Reading a nanobody against a mixed greasy and charged strand face

How does a small protein hold a surface that is oily in one spot and charged in the next? The site here, on the C-terminal domain of a bacterial alpha-L-rhamnosidase, lies mostly on β-strands. Aromatic and aliphatic side chains sit among positive and negative ones, so a binder has to bury the first kind and pair charges with the second. The binder is a nanobody, a single antibody domain with three variable loops (CDR1 to CDR3) on a framework. Every structure and binding outcome below is a computer prediction derived from modelled interfaces; none has been measured.

Target sequence: MVRRSHTYVLALNELWSGEFESEPYEVSWAGEALIFVRTLWSEGLETAQARVQISPDGVHWCDEGSIVELVPAPGMTFQRVDRFGGWLRLAGTLPAGASVKAIAYVVAKE
Starting nanobody: QVQLQESGGGLVQPGGSLRLSCAASGRISSDYAMSWFRQAPGKEREFVAVAFSDDGSTFYADSVQGRFTVSRDDAKNTVYLQMNSLKPEDTAVYYCAIIRSSRSRDGDPYWGQGTQVTVSS

Modelled complex:
Amino acid sequence: MVRRSHTYVLALNELWSGEFESEPYEVSWAGEALIFVRTLWSEGLETAQARVQISPDGVHWCDEGSIVELVPAPGMTFQRVDRFGGWLRLAGTLPAGASVKAIAYVVAKE
Amino acid sequence: QVQLQESGGGLVQPGGSLRLSCAASGRISSDYAMSWFRQAPGKEREFVAVAFSDDGSTFYADSVQGRFTVSRDDAKNTVYLQMNSLKPEDTAVYYCAIIRSSRSRDGDPYWGQGTQVTVSS
Repeated sequence: MVRRSHTYVLALNELWSGEFESEPYEVSWAGEALIFVRTLWSEGLETAQARVQISPDGVHWCDEGSIVELVPAPGMTFQRVDRFGGWLRLAGTLPAGASVKAIAYVVAKE
Repeated sequence: QVQLQESGGGLVQPGGSLRLSCAASGRISSDYAMSWFRQAPGKEREFVAVAFSDDGSTFYADSVQGRFTVSRDDAKNTVYLQMNSLKPEDTAVYYCAIIRSSRSRDGDPYWGQGTQVTVSS
């Protein structure tokens, strides 16, 4: 049987500064996920982290433990995660004076 | 420094097949992903498929799942994209990329120059 996959858009051309969080998505059906963050534009950024968060209800969140590195534009990084349930999102805090415009998505696989 | 060279693009009818190749030169760390992206006119570059060097895992975008197959020849540092059941919406420039893991200290992703795939009658 071919393993199913689905791509969710966590952020589409979204401006992040200060505290940020992505759109959450319910992914309890999936066994593993690949997360990309592409930096289209950046100001004042050397490096920062988006934390992978999980939730049972889409409202209350905790850190899964993995991060996706945010690098200055033009840039892209990935992270693979396989210990999650319920919902996934990215969250973090950029340094003072830093901002990024990002595209982020998760490719979930059964 | 790594250089990427795509090949295999062209004009094909709907329902047809193409096989893209991307050869990498230079030393690549073991913590990288060889991937395919595509860009249609006026759109952002989008993910298509990826093959990981460490365990051979593959991931596909929804729009190509079941129709495209990514594979690697590690001895040649080459990634392939077998594209079957092609549709007009698959028309795009296809780019090979080496994208670093968040755990890697390698620099920016390396992109190829792209190869045009056109699916039309």

Numbers run sequentially along each chain as shown. In the starting model, the nanobody's F52 and F59 (CDR2) and I99 (CDR3) cover greasy target residues, including L34 and F78. The nanobody's D54 and D55 form salt bridges with the target's R80. Each mutant below is compared with the reference, meaning the best design so far.

What happens when two CDR3 residues change together, D106Q and P109L? In the reference, D106 has no steady contact, while P109 packs against the target's G75 and M76. This mutant is expected to be a stronger binder, and it becomes the reference. L109 still covers G75 and M76, Q106 gains nothing steady, and D62 loses a hydrogen bond to the backbone of T7. Leucine's flexible, greasy side chain probably suits M76, but the pair was not separated, so neither replacement can claim the gain.

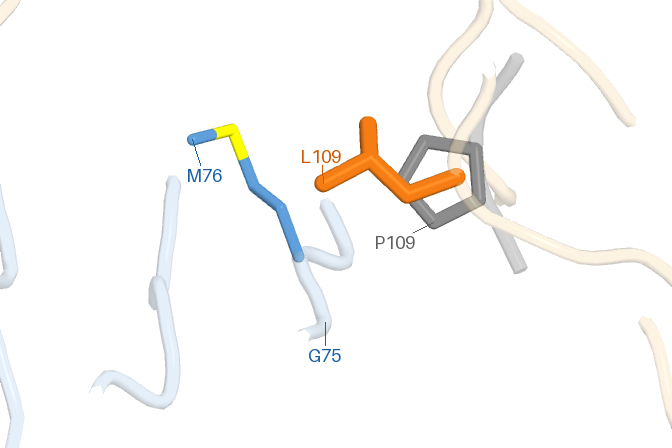
P109L beside the target's G75 and M76, with the old side chain in gray, the new one in orange and target residues in blue. In every panel, a dashed line is a polar contact in that particular model; the description keeps to bonds found in a majority of the models.

Could a larger aromatic ring serve at position 52 in CDR2? The replacement is F52W, and F52 lies against the target's L34, F78 and R80. The predicted effect is strongly negative: the model no longer places the nanobody with any confidence, so there are no new contacts to read. Tryptophan is bulkier than phenylalanine, and the space here may not admit it. The reference stays.

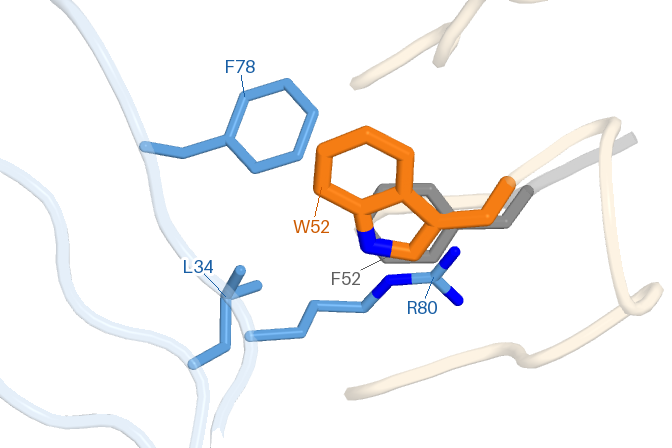
F52W, laid onto the earlier design's pose, near the target's L34, F78 and R80.

What if the ring at 52 keeps its size but gains a hydroxyl, as F52Y, while CDR3 takes S101T? F52 has the contacts just described, and S101 packs on the target's F78. Together the replacements are predicted to be severely damaging, again without a trustworthy placement. A polar hydroxyl may sit poorly in a largely greasy spot, though S101T could share the blame. The reference is unchanged.

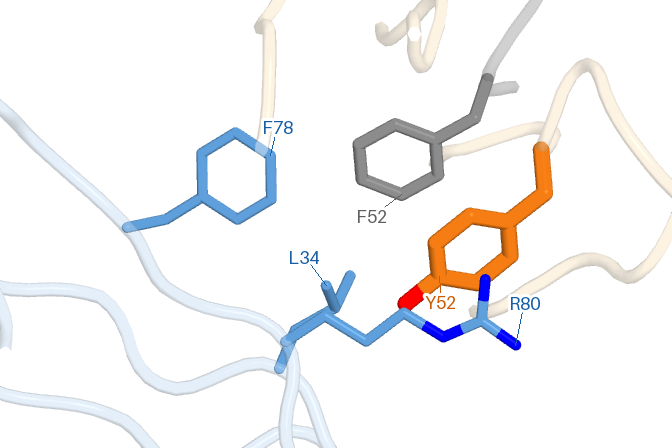
F52Y near the target's L34, F78 and R80.

How does the interface respond to D54Y, R100S and S101I at once? D54 forms a salt bridge with the target's R80. R100 forms one with E69 and also pairs backbone to backbone with F78, which S101 packs against. This triple mutant is expected to be a far weaker binder, and its binding pose is not reliably predicted. Two charged side chains that paired with the target are gone, which is a likely cause, but the three replacements cannot be ranked. The reference stands.

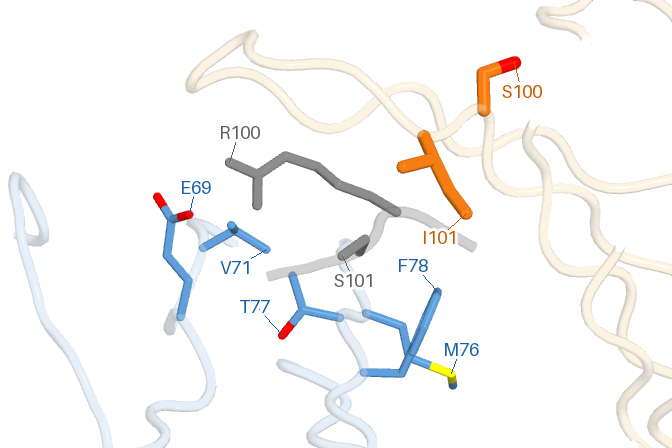
R100S and S101I, laid onto the earlier design's pose, near the target's E69, V71, M76, T77 and F78.

Does position 59 in CDR2 need a ring, or just grease? F59L tests this alone. F59 spreads over the target's E32, A33, L34, V107 and K109. The replacement is expected to reduce affinity greatly, and the model finds no dependable pose. Leucine is greasy but smaller and not aromatic, so it probably cannot cover so broad a patch. F59 remains in the reference.

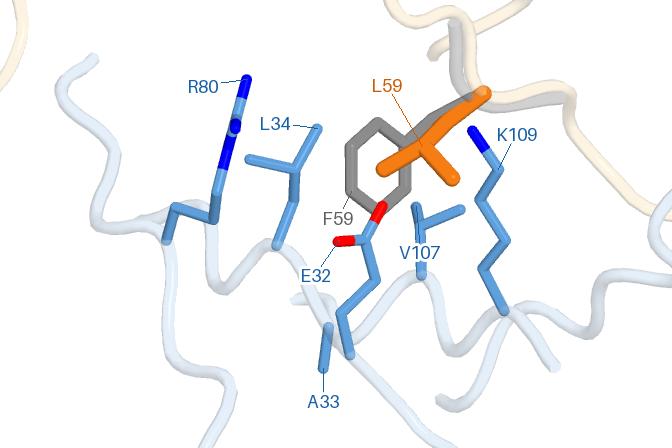
F59L near the target's E32, A33, L34, R80, V107 and K109.

What do Y32V, F52W and R100K do in combination? Y32, in CDR1, only grazes the target's F78. F52 covers L34, F78 and R80, and R100 has its salt bridge with E69 and its backbone pairing with F78. The predicted effect is heavily negative, with no believable placement. R100K keeps the positive charge, so charge loss is not the explanation; the bulk of W52 is a plausible one, since F52W fared as badly alone. The reference holds.

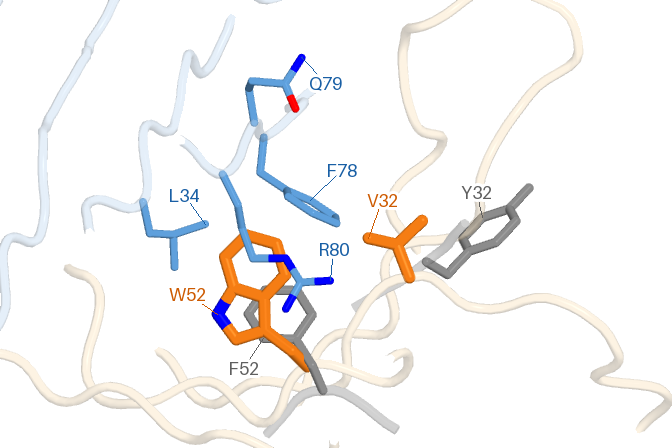
F52W and Y32V, laid onto the earlier design's pose, near the target's L34, F78, Q79 and R80.

What if a negative CDR3 residue becomes positive, as D108R? D108 has no steady contact with the target. This mutant is predicted to be advantageous and becomes the reference. R108 packs on the target's V71 and T77 and hydrogen-bonds to the backbone of P74. The whole pose shifts: E44 gains a salt bridge with R38, F37 reaches F36 and F47 reaches L34, while A33 leaves F78 and F59 leaves V107. Arginine's greater length probably lets it reach a surface that aspartate could not.

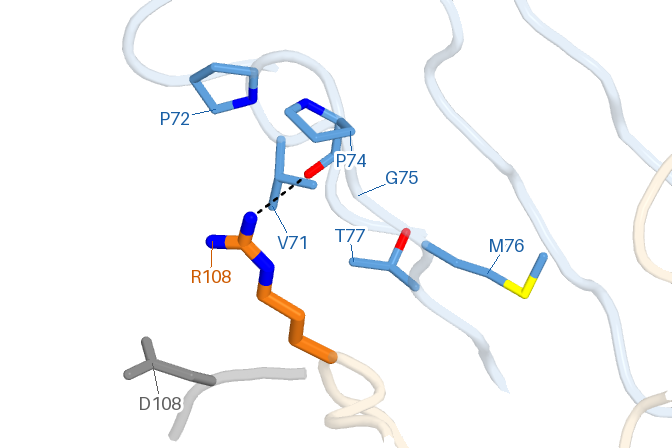
D108R, with the old binder laid onto the new pose, near the target's V71, P72, P74, G75, M76 and T77.

Would an aromatic side chain do better at the tip of this loop, as L109Y? In the reference, L109 now packs on the target's F36, M76, T77 and F78 and pairs its backbone with M76. The mutant is expected to be a weaker binder, so the reference is kept. Y109 packs only on G75, and the pose shifts again. R105 and G107 lose backbone pairings with R80 and F78, and Q106 leaves Q79, although A33 regains F78 and F59 regains V107. Tyrosine, bulkier and partly polar, probably fits this greasy spot less well.

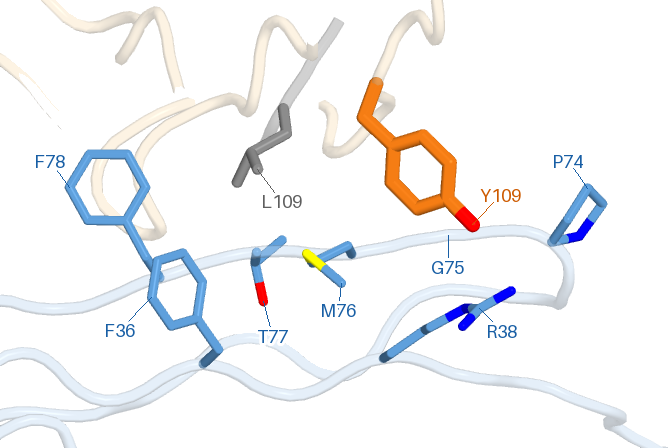
L109Y near the target's F36, R38, P74, G75, M76, T77 and F78.

Can moving a single branch matter? I99L swaps two greasy CDR3 residues of equal composition, and I99 packs on the target's F78. The replacement is expected to enhance affinity, and it is carried forward. L99 packs on both F36 and F78. F59 regains V107, and R108 now forms a salt bridge with E69 in place of its bond to the P74 backbone, while F47 lets go of L34. Leucine's different shape may let it reach both aromatic rings.

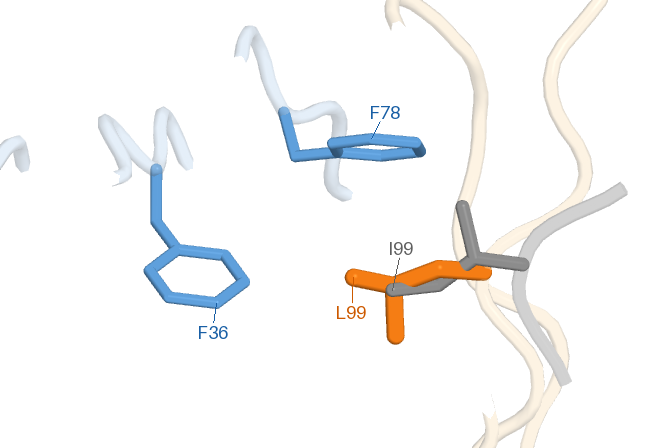
I99L near the target's F36 and F78.

What do S29F, S57D and R100L do together? S29, in CDR1, has no steady contact. S57, in CDR2, hydrogen-bonds to the target's R80, and R100 now merely brushes F78. The triple mutant is predicted to be damaging, and the reference stays. Yet D57 forms salt bridges with R80 and K109, at the cost of lying near the like-charged E32. F29 touches nothing steadily and L100 still only brushes F78, so the contacts do not explain the loss.

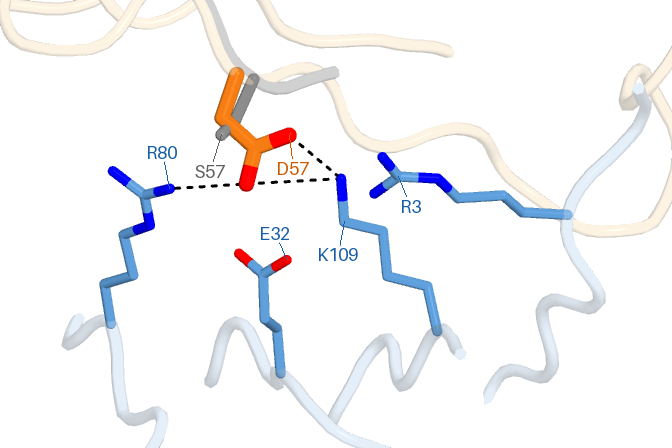
S57D near the target's R3, E32, R80 and K109.

And R100L by itself? The arginine being replaced has only that slight touch on the target's F78. Even so, the predicted effect is strongly negative, and the model loses confidence in where the nanobody sits. So little contact was at stake that the interface offers no clear reason. R100 stays in the reference.

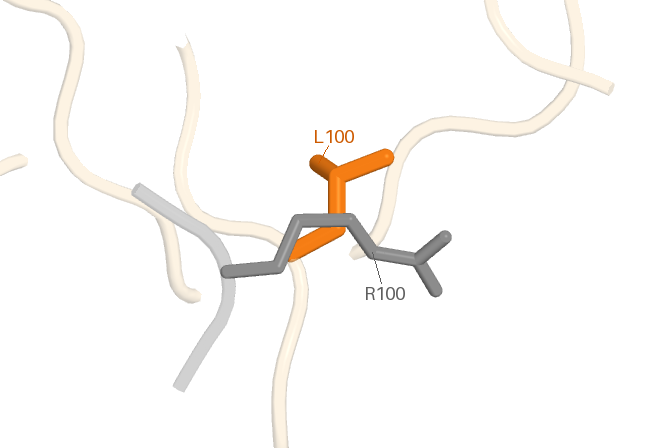
R100L, laid onto the earlier design's pose, with no target residue close enough to be drawn.

Does CDR2 need both of its neighboring aspartates? D55T removes one, and D55 forms a salt bridge with the target's R80. This mutant is expected to bind less tightly, so the reference is retained. T55 only skims R80. S57 trades its hydrogen bond with R80 for ones to E32 and K109, and D62 gains one to the backbone of H6. Threonine has no charge to offer R80, and the new hydrogen bonds apparently do not make up for that.

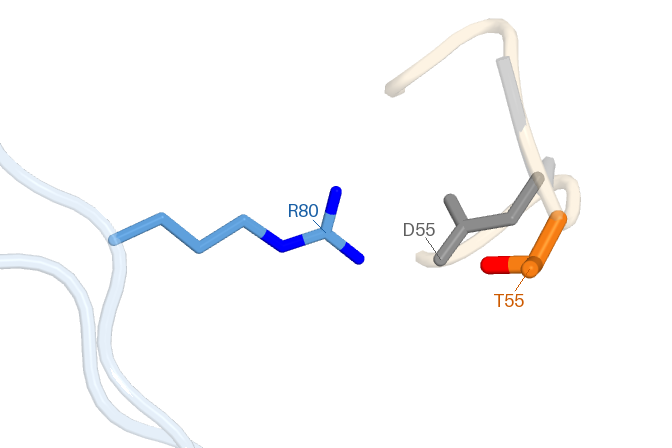
D55T near the target's R80.

What if S57D and R100L come with A33G instead? A33, in CDR1, has no steady contact in the reference; S57 hydrogen-bonds to the target's R80, and R100 brushes F78. This time the predicted effect is positive, and all three replacements join the reference. D57 again forms salt bridges with R80 and K109 near E32, L100 again grazes F78, and G33 touches nothing steadily. The added charge pairs may help, but the same pairs appeared in the S29F mutant, so the companion replacements must matter in ways these contacts do not show.

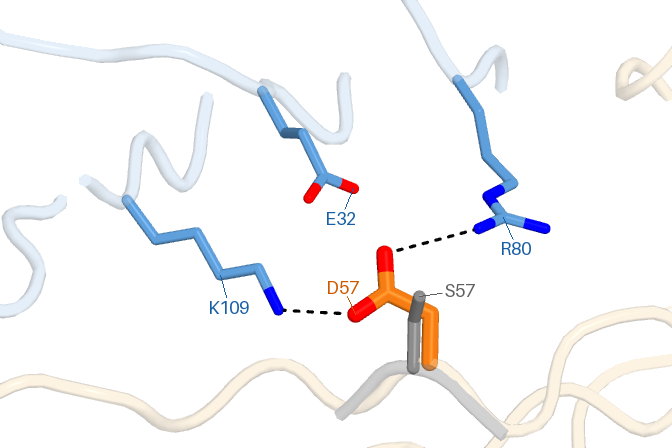
S57D near the target's E32, R80 and K109.

How about R105W with L109I, both in CDR3? R105 packs on the target's R80 despite the like charge, forms a salt bridge with D82, and makes backbone hydrogen bonds to Q79 and R80. L109 covers F36, M76, T77 and F78 and pairs its backbone with M76. The double mutant is expected to be a much weaker binder, leaving the reference in place. W105 only skims I67 and E69, and I109 keeps just F36 and M76. Q106 leaves I67 and Q79, and R108 leaves V71, though F52 gains F78. Tryptophan cannot replace arginine's charge opposite D82, but I109 may also contribute.

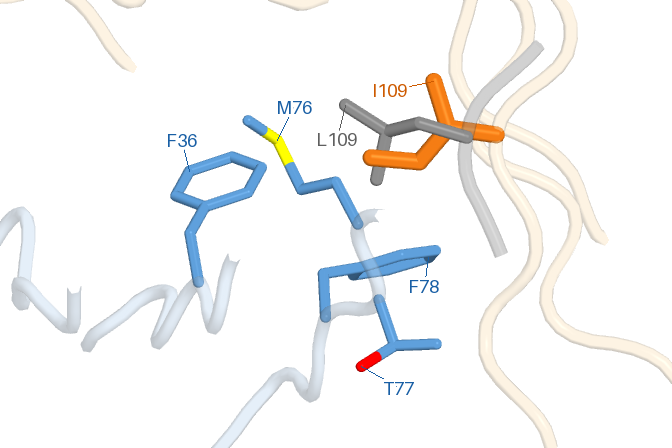
L109I near the target's F36, M76, T77 and F78.

What follows if D57S and L109P restore two residues of the starting design? D57 has salt bridges with the target's R80 and K109, and L109 has the broad contacts just listed. The pair is predicted to be severely damaging, so the reference is kept. S57 hydrogen-bonds to E32, P109 packs only on M76, and D55 now lies near the like-charged E32, while D62 gains a hydrogen bond to the backbone of T7. Lost charge pairing is a likely factor, though the two replacements are not separated.

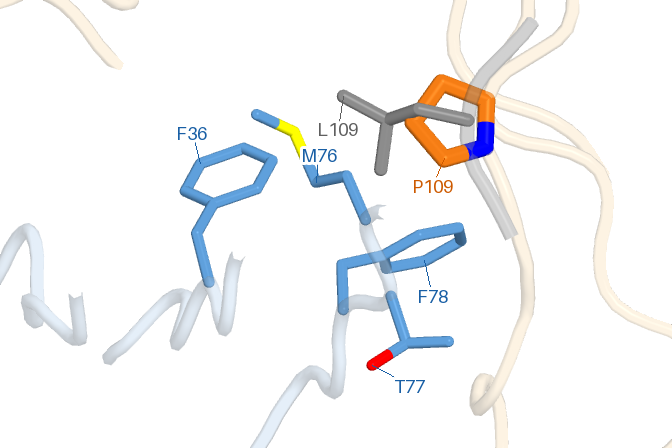
L109P near the target's F36, M76, T77 and F78.

Can T58P and L99F be accommodated together? T58, in CDR2, holds the target's K109 through a backbone hydrogen bond, while L99 packs on F36 and F78. A large drop in affinity is expected, with no pose the model trusts. Proline stiffens the backbone at a position that works through its backbone, which may be the trouble, but L99F cannot be cleared. The reference remains.

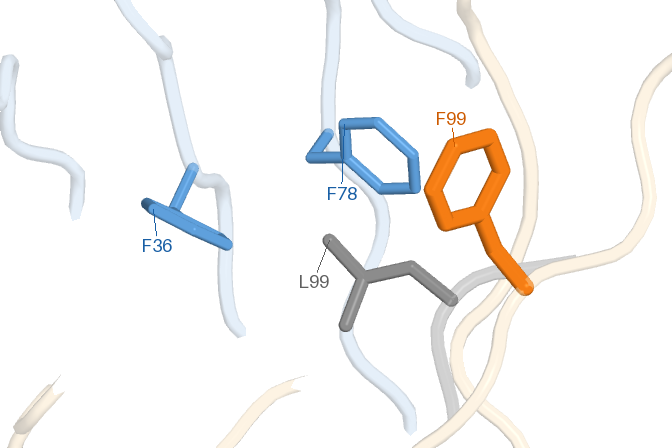
L99F near the target's F36 and F78.

Will a histidine do the work of arginine at 108? In R108H, the residue being replaced forms a salt bridge with the target's E69 and packs on V71. The replacement is expected to reduce affinity sharply, and the reference stands. H108 keeps only a hydrogen bond to E69. R105 loses its backbone bond to Q79 and L109 its backbone pairing with M76, while F52 gains F78. Histidine is shorter and mostly uncharged at neutral pH, so it probably makes a poorer partner for E69.

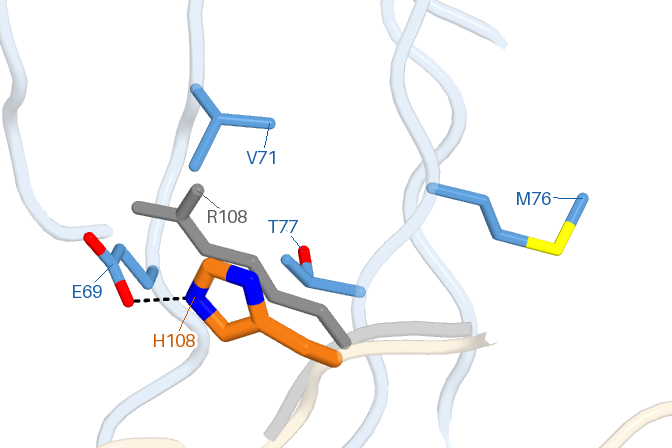
R108H near the target's E69, V71, M76 and T77.

The best design overall is therefore the mutant that brought in A33G, S57D and R100L, on top of D106Q, P109L, D108R and I99L. It is predicted to be a far stronger binder than the starting nanobody, and its modelled interface is confident.

Best design: QVQLQESGGGLVQPGGSLRLSCAASGRISSDYGMSWFRQAPGKEREFVAVAFSDDGDTFYADSVQGRFTVSRDDAKNTVYLQMNSLKPEDTAVYYCAILLSSRSRQGRLYWGQGTQVTVSS

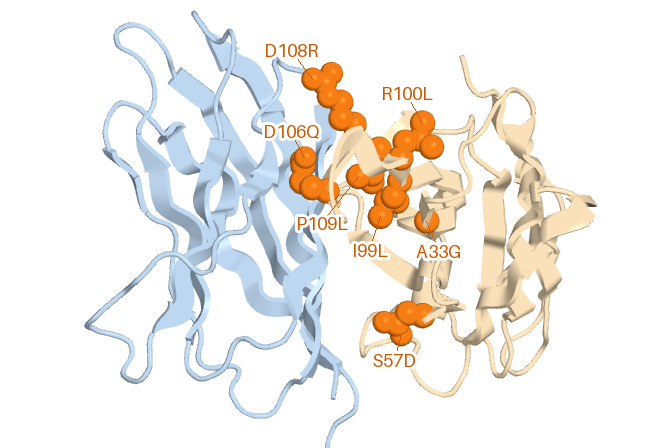
The whole complex, with the target in pale blue, the nanobody in pale orange and the side chains that differ from the start as orange spheres.

What does this target want from a binder? The predictions favor greasy side chains of the right shape over its oily patches. At 59, phenylalanine is preferred to leucine, over E32, A33, L34, V107 and K109. At 52, phenylalanine is preferred to tryptophan, and probably to tyrosine, which was tried only alongside S101T. In CDR3, leucine at 99 is favored over isoleucine to cover F36 and F78, and leucine at 109 over tyrosine to cover F36, M76, T77 and F78. Isoleucine and proline at 109, and phenylalanine at 99, also did poorly, but always with a second replacement.

Charge should be matched side by side. Toward R80 and K109 the predictions favor negative residues: D55 clearly, D54 and D57 with less certainty, because those two changed only in company. Toward E69 they favor a long, positive side chain, and arginine at 108 outdoes both aspartate and histidine. R105, opposite D82, seems worth keeping, and so does the backbone contact of T58 with K109, though neither was tested alone.

What to avoid, then, is extra bulk at 52, a smaller side chain at 59, and the loss of charge at 55 or 108. Position 100 calls for caution: leucine there is predicted to be damaging alone, yet it belongs to the best design. A replacement's value can depend on its companions, and a list of contacts will not always reveal why.